# Mutating a minibinder against a pathogenicity island protein

The site on this target, a pathogenicity island protein, posed a problem of mixed chemistry. Its strands and loops presented isoleucines and tyrosines alongside glutamates, so a binder had to cover greasy surface while accommodating hydroxyls and negative charges.

Target sequence: MQAVKEDYNLDEQAQRIGLITGISNEIYYCSISYLSTVYLEYIDNTWTAWRESYIPKLNKRTSYKVIATGSFELVLARLKNYLNYIKRSK

Starting minibinder, 88 residues: MLEELLRLLDQLKEAFEKGDFERVKQVIYELNILLHETGVDKKLQLHVFIRHGRIILAAVYPDGSQVRASKPSEFEFFKETVVTVFQQ

All structures were modeled, and every effect on binding is a computed estimate that no experiment has checked.

At the start, the binder's second helix lay across target Tyr34, Leu35, Glu52 and Tyr54. Its first strand made a backbone hydrogen bond to target Tyr39 and reached target Ile23, Ile27 and Tyr29. Each round mutated the baseline, meaning the best binder design so far.

1. Y29R, in the second helix, was far inferior by the score. Binder Tyr29 had nestled among target Leu35, Glu52, Tyr54 and Thr62, hydrogen bonding to Thr37 and Glu52. Arginine formed a salt bridge to target Glu52 and still met Tyr54, but lost the rest, while binder Gln26 and Glu30 let go of target Tyr54. A charge pair apparently could not replace a broad ring.

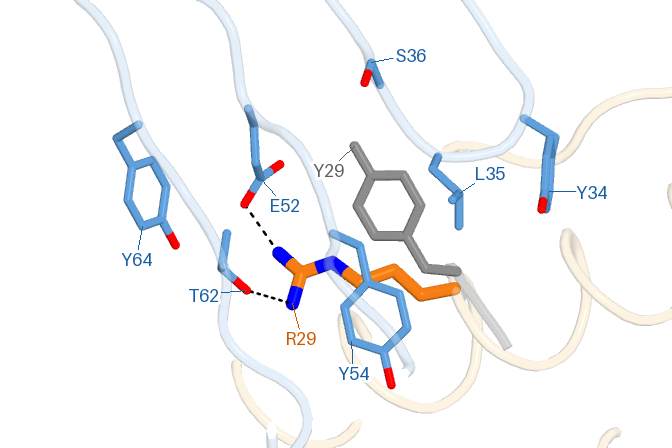
Y29R, with the old side chain gray, the new one orange, and target residues including Leu35, Glu52 and Tyr54 blue. Only one of the repeated predictions is pictured each time, with dashes for its possible hydrogen bonds; only those that persist from model to model count as bonds in the text.

2. Y29F decreased predicted affinity. Phenylalanine kept the ring against target Leu35, Tyr54 and Thr62 but, lacking a hydroxyl, no longer engaged Thr37 or Glu52. The tyrosine's extra reach and polarity probably contributed.

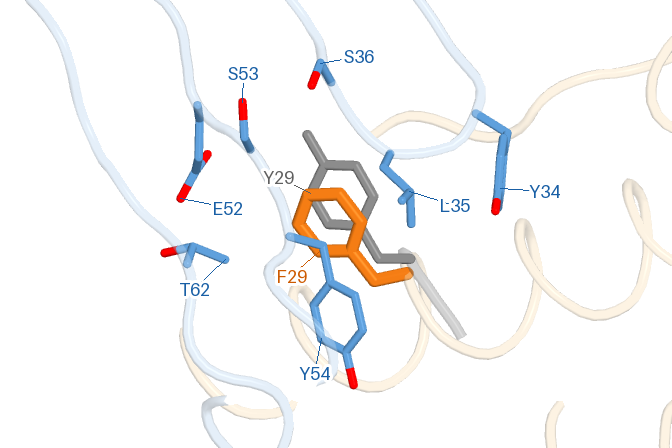
Y29F beside target Leu35, Glu52, Tyr54 and Thr62.

3. I33Q+H36W, further along that helix, was computed to be strongly unfavorable. Binder Ile33 had filled a hydrophobic patch of target Tyr34, Leu35, Tyr54 and Pro56, whereas polar glutamine reached only Tyr34. Binder Trp36 leaned on target Tyr34 as histidine had. Uncovering the patch was a plausible cause, although neither mutation was tested alone.

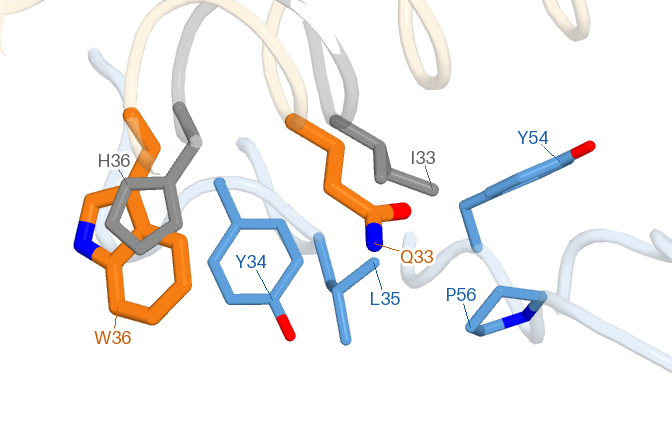
I33Q+H36W with target Tyr34, Leu35, Tyr54 and Pro56.

4. H47F, in the first strand, increased predicted affinity and entered the baseline. Histidine had touched target Tyr29 and hydrogen bonded to Ser31. Phenylalanine gave up that bond but lay against both residues and also target Ile20, Cys30 and Thr37, while binder Val60 gained contact with target Ile20. Wider nonpolar coverage seemingly outweighed the lost bond.

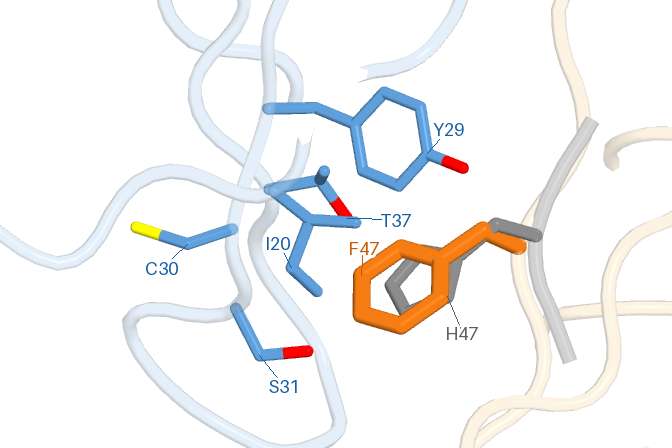
H47F among target Ile20, Tyr29, Cys30, Ser31 and Thr37.

5. R51I, in the same strand, left predicted affinity about level and was not kept. Arginine had formed salt bridges with target Glu26 and Glu41 and hydrogen bonds to the backbone of Glu26 and Tyr42. Isoleucine simply rested against target Ile23 and Glu26. Those polar links may have earned little more than the cost of shedding water to form them.

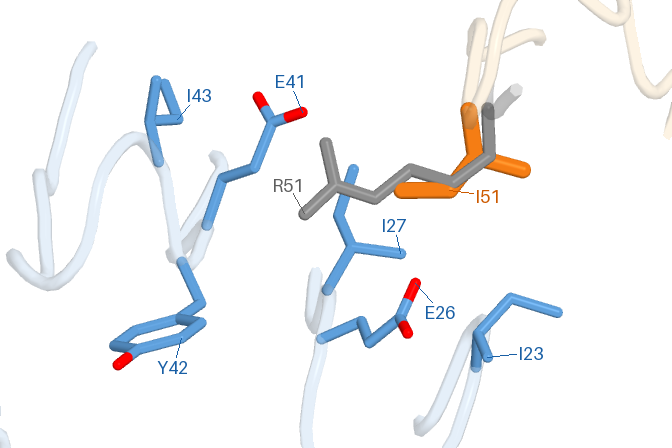
R51I near target Ile23, Glu26, Glu41 and Tyr42.

6. Q26W, in the second helix, was computed to be neutral, so the baseline stood. Glutamine had touched target Tyr54 and hydrogen bonded to the backbone of Lys60. Tryptophan lay against both without that bond, suggesting an even trade of polar contact for surface coverage.

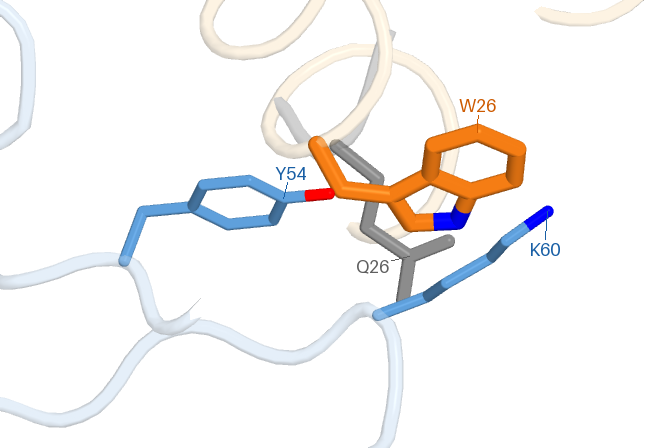
Q26W beside target Tyr54 and Lys60.

7. N32K, also in that helix, was superior by the score and joined H47F in the baseline. Asparagine had only grazed target Tyr34, and lysine merely brushed Ser31, Tyr34 and Thr37, so direct contacts did not explain the gain. A new hydrogen bond from binder Gln45 to target Ser31 hinted at an indirect effect.

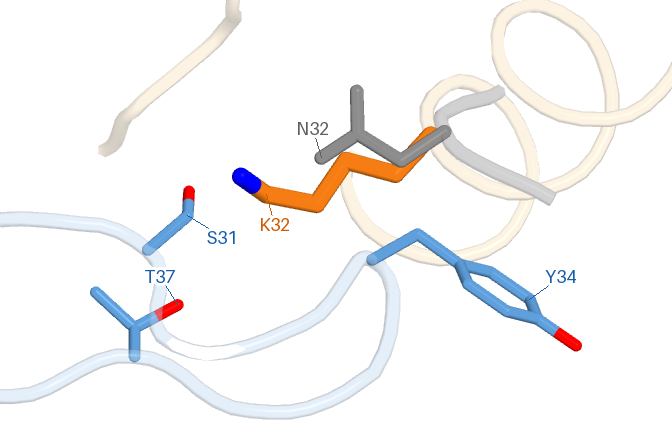
N32K with target Ser31, Tyr34 and Thr37.

8. A58I, in the second strand, had a negative predicted effect. Isoleucine pressed against target Tyr29, which alanine had scarcely reached, but binder Gln45, Phe47 and Val60 lost their respective links to target Ser31, Cys30 and Ile20. The added bulk probably displaced its neighbors.

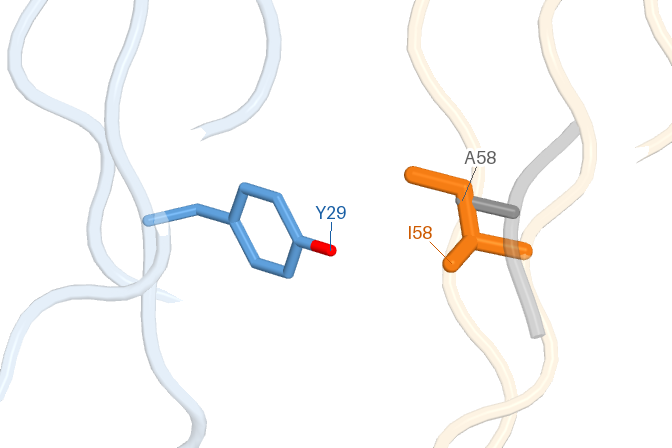
A58I next to target Tyr29.

9. V48W, in the first strand, was expected to give a weaker binder. The backbone hydrogen bond to target Tyr39 survived, and tryptophan added contact with target Glu52. The contacts offered no clear explanation, though a large ring might shield that carboxylate from water at a cost.

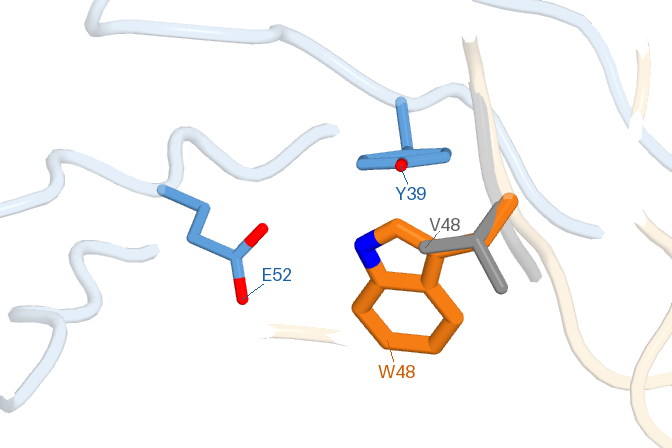
V48W with target Tyr39 and Glu52.

10. R51K+R68Q, in the first and third strands, was computed to be favorable, and both mutations were carried forward. Lysine retained the salt bridge to target Glu41 and the bond to the Tyr42 backbone, but not the bridge to Glu26. Glutamine kept arginine's bond to the backbone of target Gly22 while dropping that to Thr21. Meanwhile, binder His52 and Gln66 gained hydrogen bonds to target Glu26 and Tyr29, respectively. Shorter side chains may have let these neighbors settle in, but neither mutation could be credited separately.

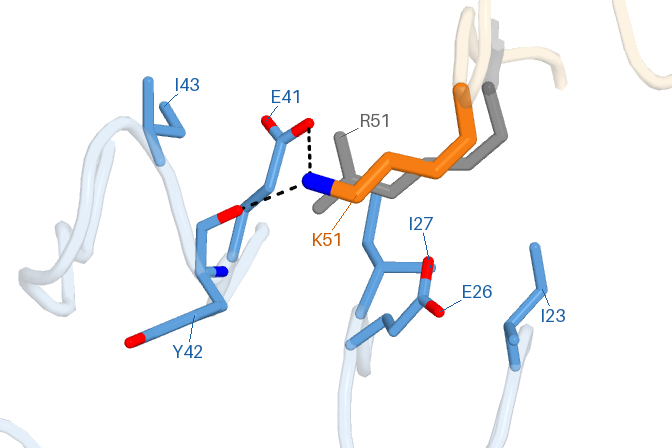
R51K near target Ile23, Glu26, Glu41 and Tyr42.

11. F47D was inferior by the score. Aspartate stayed against target Tyr29 and hydrogen bonded to Thr37, but abandoned Ile20 and Cys30. Binder Tyr29 also lost its bonds to target Thr37 and Glu52. A small, charged group seemed poorly suited to this largely nonpolar spot.

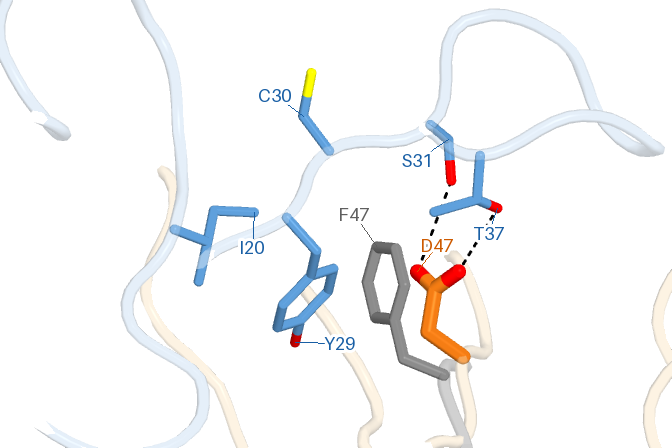
F47D among target Ile20, Tyr29, Cys30 and Thr37.

12. Q26E+Y29W made no appreciable difference to predicted affinity and was set aside. Glutamate lost glutamine's bond to the target Lys60 backbone. Tryptophan lacked tyrosine's hydrogen bonds but covered target Leu35, Ser36, Glu52 and Tyr54. A larger ring that still reached target Glu52 might have compensated, although the paired mutation left this uncertain.

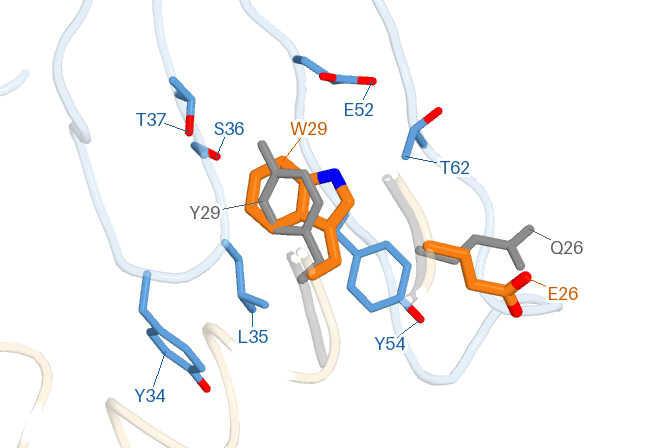
Q26E+Y29W with target Leu35, Ser36, Glu52 and Tyr54.

13. With Y29F+V60G, predicted affinity decreased. Binder Phe29 touched only target Leu35 and Tyr54, and glycine in the second strand removed valine's contact with target Ile20. Because Y29F had already been unfavorable on an earlier baseline, the share due to V60G remained unclear.

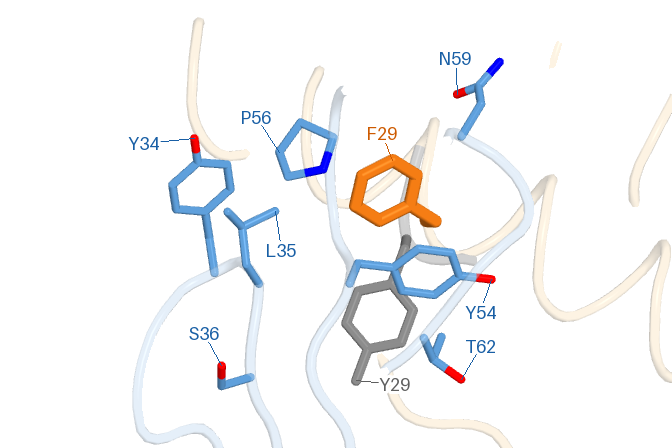
Y29F beside target Leu35, Tyr54 and Thr62.

14. F49I, in the first strand, was comparable by the score and was not adopted. Isoleucine met target Gly22, Ile23, Ile27 and Tyr29, just as phenylalanine had, suggesting that this position did not require an aromatic ring.

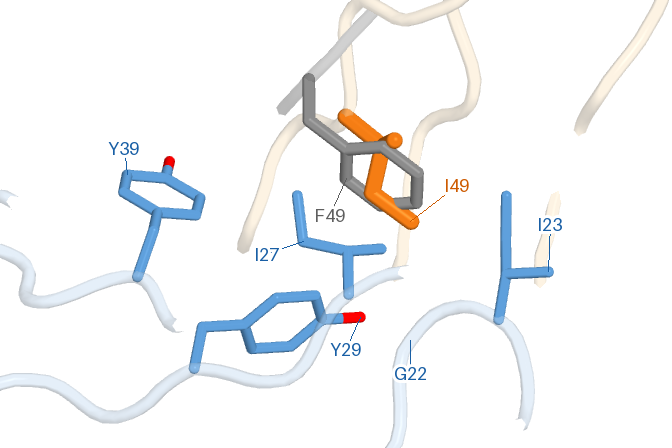
F49I with target Gly22, Ile23, Ile27 and Tyr29.

15. F47H, a return to the starting residue, was computed to be unfavorable. Histidine regained its hydrogen bond to target Ser31 and touched Tyr29 and Thr37, but lost Ile20 and Cys30. This supported the inference from rounds 4 and 11 that nonpolar coverage mattered more here than a hydrogen bond.

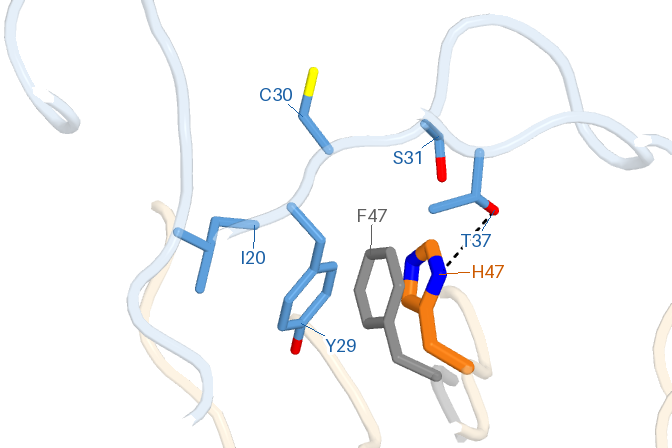
F47H among target Ile20, Tyr29, Cys30, Ser31 and Thr37.

16. F49A left predicted affinity essentially unchanged, and the baseline stayed. Of phenylalanine's target partners, alanine retained only Ile27, while binder Phe47 and Lys51 picked up contacts with target Ser31 and Ile27, respectively. Together with F49I, this implied that a side chain can look well seated yet contribute little.

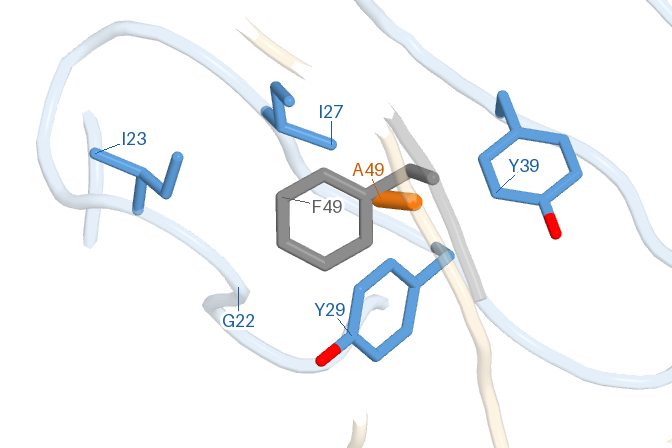
F49A with target Gly22, Ile23, Ile27 and Tyr29.

The best design overall carried N32K+H47F+R51K+R68Q. It was expected to be a much stronger binder than the starting design, and its interface was modeled with confidence.

Final sequence: MLEELLRLLDQLKEAFEKGDFERVKQVIYELKILLHETGVDKKLQLFVFIKHGRIILAAVYPDGSQVQASKPSEFEFFKETVVTVFQQ

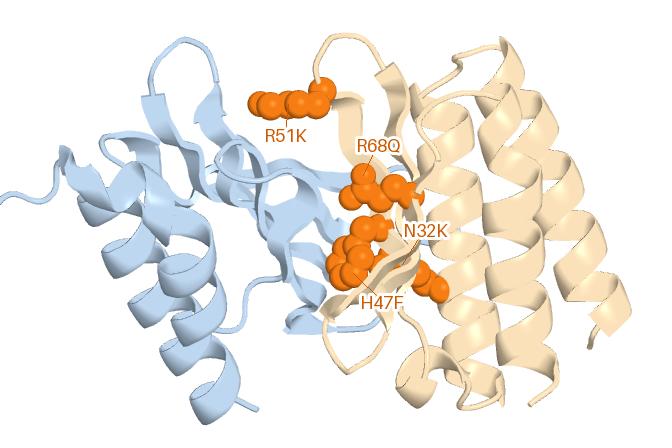
The final complex, with the target pale blue, the binder pale orange, and side chains that differ from the start as orange spheres.

For this target, the predictions favored aromatic anchors on both helix and strand. At binder position 47, phenylalanine outdid histidine and aspartate, covering target Ile20, Tyr29, Cys30 and Thr37. Binder position 29 favored a large ring reaching target Glu52, with tyrosine retained and tryptophan a possible alternative. Hydrophobic Ile33 on the binder also appeared worth keeping, though that evidence came from a double mutation.

Around these anchors, the predictions favored binder Lys32 and the pairing of Lys51 with Gln68, while position 49 tolerated smaller nonpolar residues and position 26 accepted tryptophan. They disfavored arginine or phenylalanine at binder position 29, polar replacements at 47, and added bulk at 48 or 58, even where the new side chain made a contact of its own.